Student: What is the target, and where does the binder sit?

Tutor: It is a Flavobacterium protein of the sugar phosphate isomerase/epimerase family, possibly just one domain. A 65-residue minibinder pairs its strands with the target's strands and rests a helix against a largely hydrophobic patch. All structures and outcomes here are computed, not measured.

Student: The target sequence is: MVSRRNFIINTSIAAATVCLIPSFAFASNKKTIGLQLYTLRDELPKDVKGTLEKVALAGYTEVELYGFSIKDKFWGLSPQEIKKLLDANGLKAVSGHYGLGTYLSDGNTTELEAAIKAAKILKSEYITVPWLDESLRKSADDYKKIASLLNKAGEMCKEASLKLAYHNHDFEFKKYGDITGYEILLKETDKKLVSFEMDLYWMAYSKIDPIQLFKQNQGRFTM

The starting binder is: QNKYRVRFSFYDPELDLESWISYEVDSDKEVEAFIREFLKLFKQNEKNKKSGKYIKISLKIKLLN

Predicted complex (target, then binder):
Amino acid sequence: MVSRRNFIINTSIAAATVCLIPSFAFASNKKTIGLQLYTLRDELPKDVKGTLEKVALAGYTEVELYGFSIKDKFWGLSPQEIKKLLDANGLKAVSGHYGLGTYLSDGNTTELEAAIKAAKILKSEYITVPWLDESLRKSADDYKKIASLLNKAGEMCKEASLKLAYHNHDFEFKKYGDITGYEILLKETDKKLVSFEMDLYWMAYSKIDPIQLFKQNQGRFTM
Amino acid sequence: QNKYRVRFSFYDPELDLESWISYEVDSDKEVEAFIREFLKLFKQNEKNKKSGKYIKISLKIKLLN
């Protein structure tokens, strides 16, 4: 009998594979498929091992973790225990959503340091900043403060042989005078410390020309 | 030559489910082709937003070198 968890996992792979892949998407021939494990948040804490086995059986090879904290770890399991389960199933934790909100709010590094340590154990490539709380982005000066904090977090990640990535939404394209928040972040972060993951859904939603923005930022080695 | 990771992400808001397919791409020209195809999908998908079933499609691009 296929459980609701199994049905959701299998249906999502089928929908993504059949309905949404343009023919040119096979040009490189090398592809991986991944799942954000928050999708399975109702099942994962009840049976981490069994849930991860089903994710692998459904054909996923990458996962994104969620919910790490110093207190709760990953659903009660240490990063080492999670790494062992992922390896047994041929799964790679390519990234994780870590609690950088407190760091971005007040500069406290306690949770960021724990996240870096966990990401190292998991052999992740990136720690990704996926969101800025609205209270942190009320002005150009706020974005300058965020850029400074991203540079500091980037240095901490670099010392641990990890990369820090910033992932945009739509709100970065709001202007403060003649400059957007996104432009401030690009200008004021060090390209050796902070990588940018361009999210073109939000750029198109914001009526930004993604081709021109890509050409302007393709190397971050402009000039 | 720049190297990129290009990811099509799929989000089902009814299931709060996010999955993706990733490619490694060694050509700026090829990345631009991915962007143009994404923009076609974006237009089509946004027209279907009110028809009941909606999967949010994004393209994410990250320089690797």

What does R36Q do in the binder's helix?

Tutor: Predicted binding is essentially unchanged. R36 lies against the target's I211, which the shorter glutamine only grazes, so that contact seems dispensable. We keep R36.

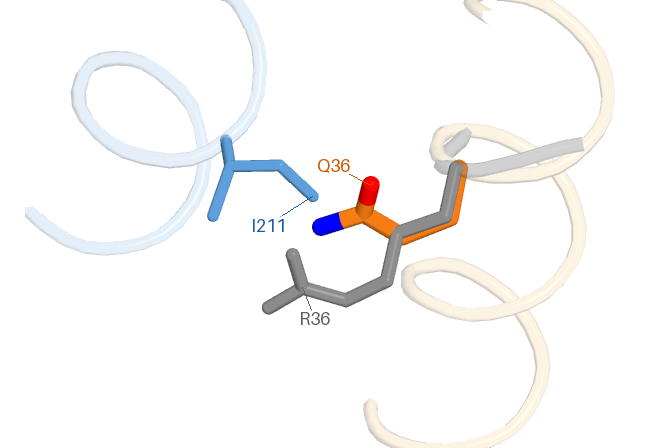
R36Q near the target's I211, with the old side chain gray, the new one orange and target residues blue. Here and below, any dashes link polar atoms that lie close in one sampled model; the text follows the consensus of the predictions, so the two can differ.

Student: And K56R, in the third strand?

Tutor: It outperforms the start in silico and becomes the working design. Both residues pack against the target's Y201. Arginine's flat guanidinium group may suit an aromatic neighbor better than lysine's amine does.

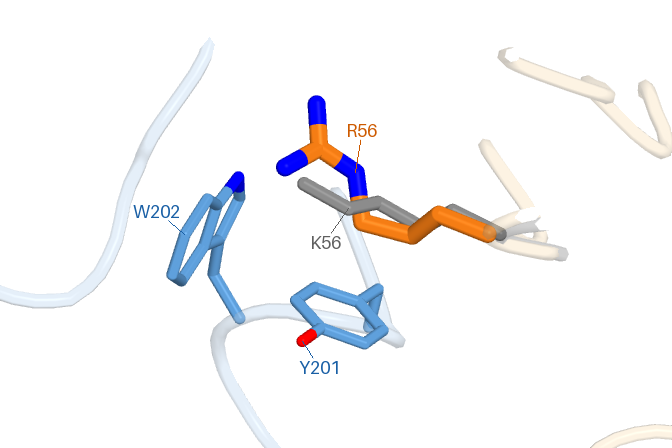
K56R with the target's Y201 and W202.

Student: What about I21V, in the second strand?

Tutor: The modelled interaction holds level. The smaller valine still touches the target's K31 and trades V18 for T17, apparently an even exchange. It is not carried forward.

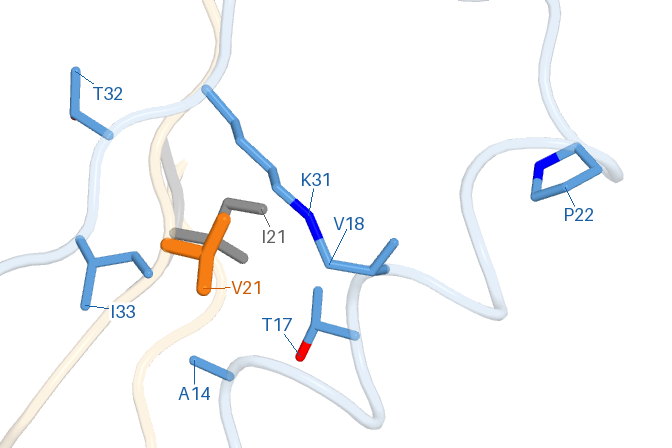
I21V among target residues including T17, V18 and K31.

Student: How does S58Y fare?

Tutor: It is predicted to bind worse. This third-strand serine hydrogen-bonds to the target's D199 and the backbone of Y201. Tyrosine packs against Y201 and W202 but loses both bonds, and the extra bulk probably cannot compensate.

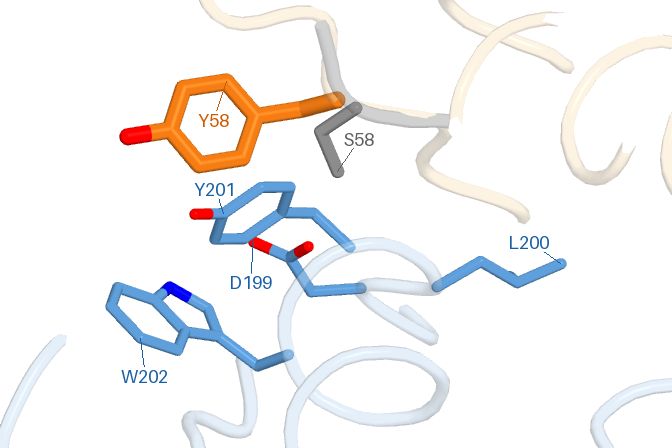
S58Y beside the target's D199, L200, Y201 and W202.

Student: And K60N/L63I, along the same strand?

Tutor: The modelled interaction gets stronger, and both join the working design. K60 touches the target's H167, E197 and D199, while asparagine keeps only E197. At 63, a backbone hydrogen bond to the target's Y126 gives way to packing on F221. This variant alone cannot divide the credit.

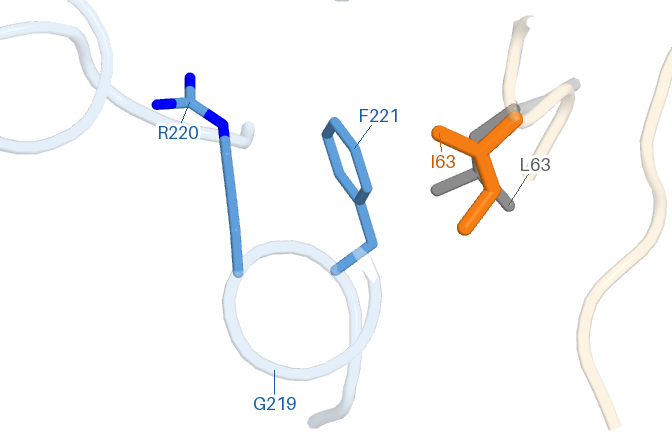
L63I with the target's G219, R220 and F221.

Student: What does reversing a charge with E18R do?

Tutor: It underperforms in silico. In the starting model, this second-strand glutamate lies near the target's like-charged E64, so arginine looks plausible. Yet both residues make the same backbone bonds to the target's Q36 and T39, and no salt bridge appears. The contacts don't explain the drop.

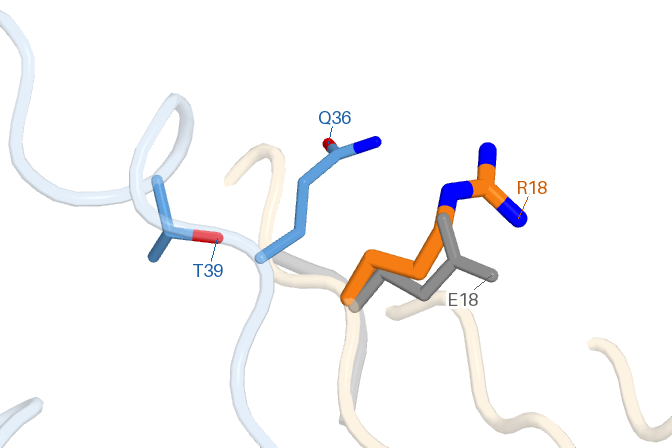
E18R with the target's Q36 and T39.

Student: What about F38H/N60L?

Tutor: That is expected to be a weaker binder. In the helix, histidine keeps phenylalanine's contacts with the target's L200 and Y201 but is more polar. L60 reaches the target's H167 and D199 as well as E197, putting a hydrophobic group among polar ones, and the binder's S58 loses its bond to D199. Either substitution could be responsible.

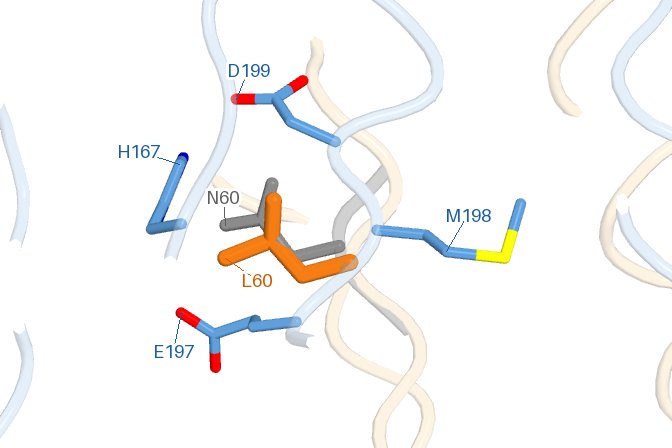
N60L among the target's H167, E197, M198 and D199.

Student: And I35L, in the helix?

Tutor: It is predicted to bind far worse. Both isomers touch the target's L200, I211 and F214, though the binder's E32 loses its contact with I211. I infer that this hydrophobic patch is sensitive to shape, with isoleucine's branching fitting better.

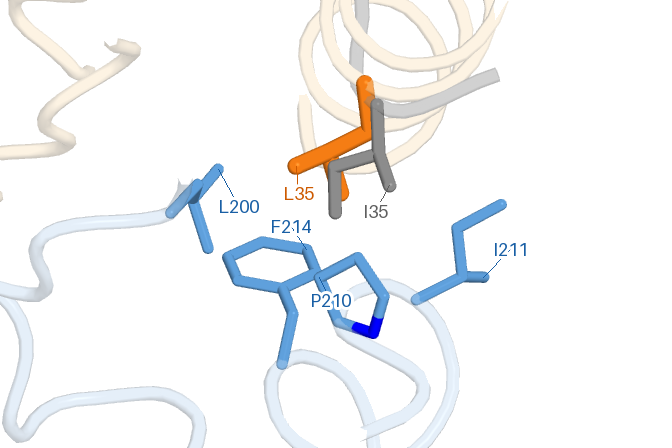
I35L against the target's L200, P210, I211 and F214.

Student: What happens with E18R/I35L together?

Tutor: The pair underperforms the working design in silico. R18 keeps the same backbone bonds, while L35 now misses the target's L200. The drop is smaller than for I35L alone, so these effects do not simply add.

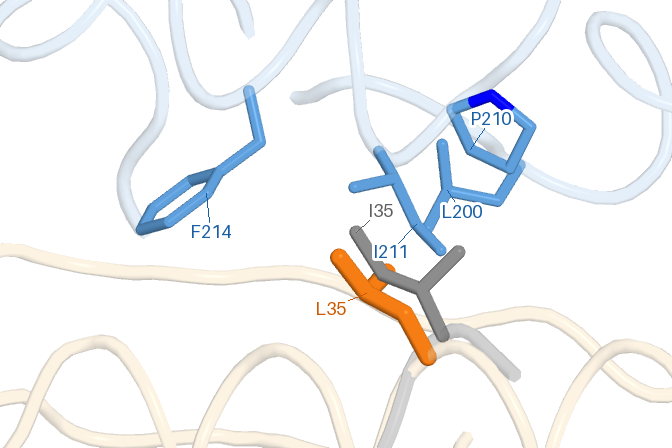
I35L, from the paired variant, with the target's L200, P210, I211 and F214.

Student: How about S58N?

Tutor: The modelled interaction gets much weaker. Asparagine retains serine's bonds to the target's D199 and Y201 and adds one to the backbone of L200, but the binder's D16 and L17 lose packing elsewhere. Taken with S58Y, this suggests that the position needs a small side chain, and hydrogen bonding alone is not enough.

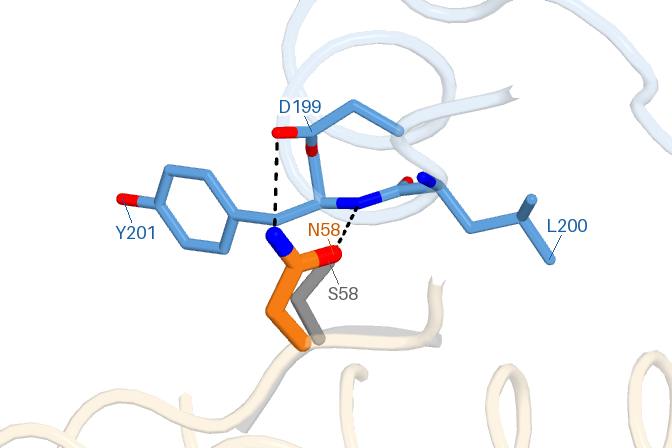
S58N beside the target's D199, L200 and Y201.

Student: And E18R/S22T?

Tutor: It is predicted to bind worse. Threonine preserves serine's backbone pairing with the target's T32 and adds a hydrogen bond to E62, while position 18 keeps its contacts. E18R also underperforms alone, so we cannot blame S22T.

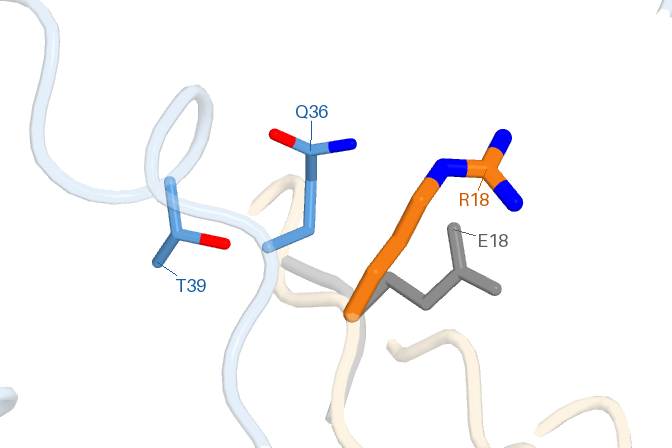
E18R, from the paired variant, with the target's Q36 and T39.

Student: What does I21V/F38H give?

Tutor: A much weaker binder is expected. Valine keeps the target's K31 and swaps A16 for V18 and I33, while histidine still touches L200 and Y201. Since I21V is neutral on an earlier design, suspicion falls on the more polar ring at 38, though F38H is never tested alone.

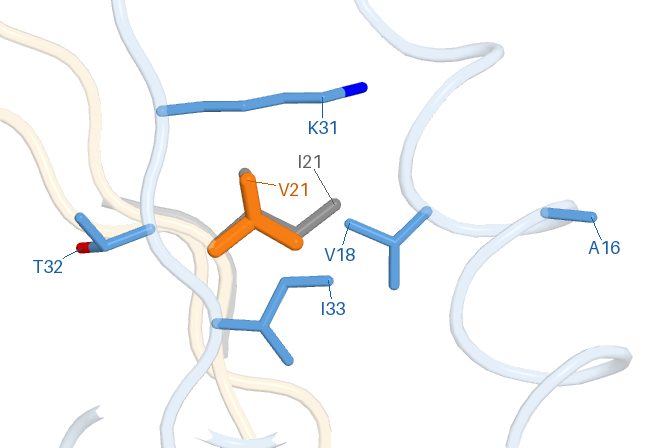
I21V among the target's A16, V18, K31, T32 and I33.

Student: What about K62D, in the third strand?

Tutor: It underperforms by a wide margin in silico. Lysine lies along the target's Y126 and E197. Aspartate gains a hydrogen bond to Y126 but loses E197, and a negative charge near that glutamate is probably unfavorable.

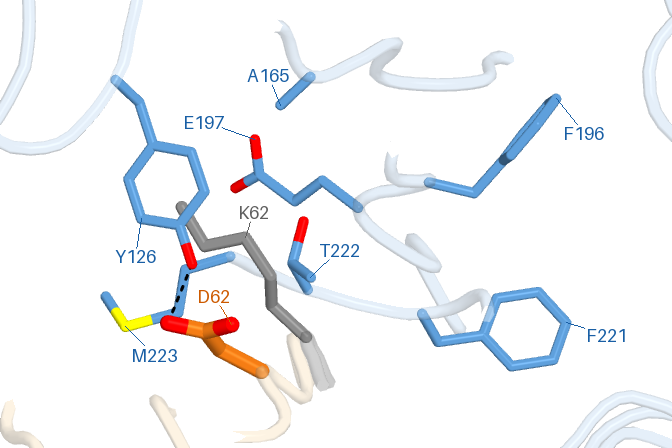
K62D among target residues including Y126 and E197.

Student: And I21H?

Tutor: It is predicted to bind about as well as the working design, which stays as it is. Histidine keeps the target's K31 and exchanges A16 for I33. Along with valine, it suggests a tolerant position.

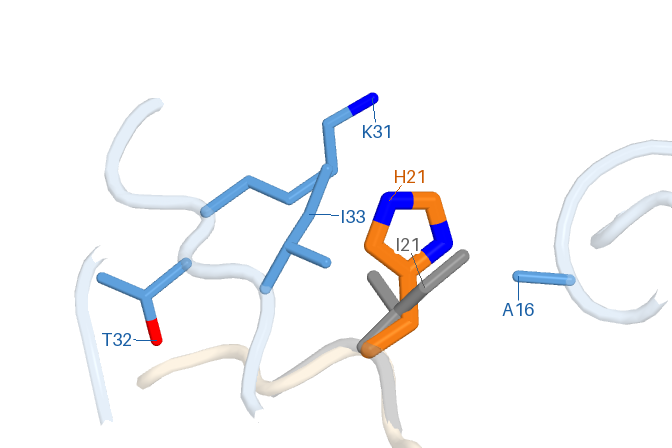
I21H with the target's A16, K31, T32 and I33.

Student: What if I63L restores the original leucine?

Tutor: The modelled interaction gets weaker, although leucine keeps the target's F221, adds T222 and regains the backbone bond to Y126. The contacts don't account for that, but the reversal shows that the predictions prefer isoleucine with N60 present. Its branching, well suited to strands, may help.

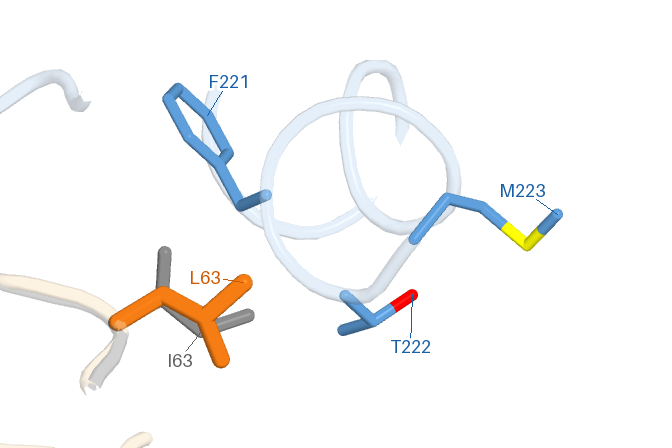
I63L beside the target's F221, T222 and M223.

Student: How does F34L do, in the helix?

Tutor: It outperforms in silico and enters the working design. Phenylalanine has no consistent target contact, whereas leucine packs against the target's S23. The binder's F8 also gains the target's V18 and F24, and its Y4 bonds to Q218, though a few other contacts go. The smaller side chain may let the target's N-terminal region settle closer.

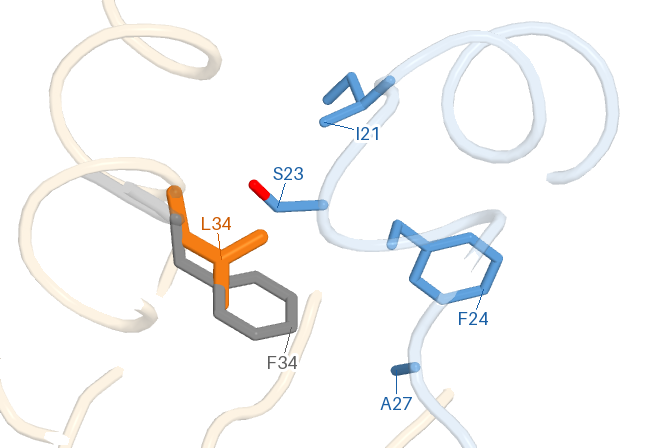
F34L with the target's I21, S23, F24 and A27.

Student: And I35K?

Tutor: That is expected to be a far weaker binder. Lysine keeps the target's I211 and F214 but loses L200 and P210, and the binder shifts position. A charge probably sits poorly in a patch where even leucine falls short.

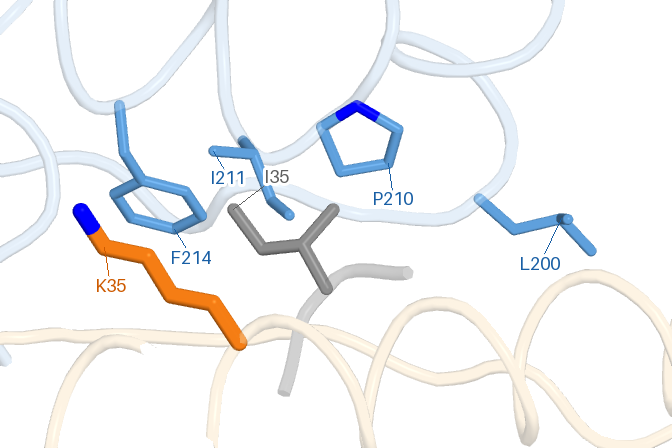
I35K against the target's L200, P210, I211 and F214.

Student: Which design is best overall?

Tutor: The one carrying F34L/K56R/K60N/L63I. It is predicted to bind far better than the start, and its modelled interface is confident. Its sequence is: QNKYRVRFSFYDPELDLESWISYEVDSDKEVEALIREFLKLFKQNEKNKKSGKYIRISLNIKILN

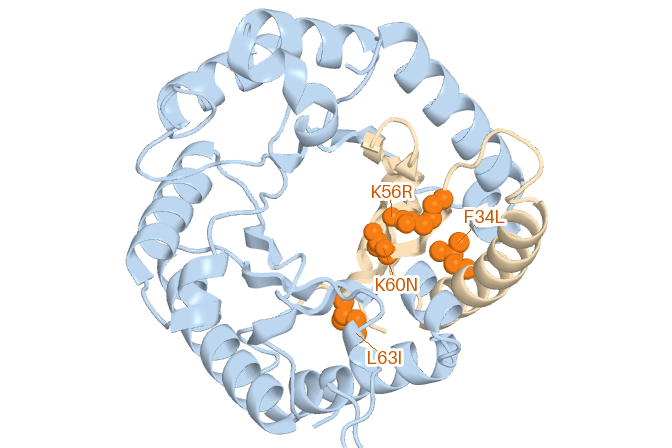
The final complex, with the target pale blue, the binder pale orange and side chains that differ from the start as orange spheres.

Student: So what does this target want from a binder?

Tutor: The predictions favor backbone pairing along two strands. The binder's E18, W20 and S22 pair with the target's Q36, G34 and T32, while its L59 and I61 pair with L200 and M198. The binder's W20 also packs broadly, and its R5 and D16 form salt bridges with E125 and R41, though these side chains go untested.

In the helix, they favor isoleucine at 35 against the target's L200, P210, I211 and F214, leucine at 34, and probably phenylalanine at 38. In the third strand, they favor arginine at 56 by the target's Y201, a small serine at 58 by D199, lysine at 62 by E197, and isoleucine at 63 on F221. N60 is retained, but its own contribution is unresolved. Binder positions 21 and 36 tolerate the substitutions tried.

They disfavor leucine or lysine at 35, larger residues at 58, aspartate at 62 and arginine at 18. At this site, extra contacts or hydrogen bonds do not guarantee better predicted binding, and shape and charge appear to matter more.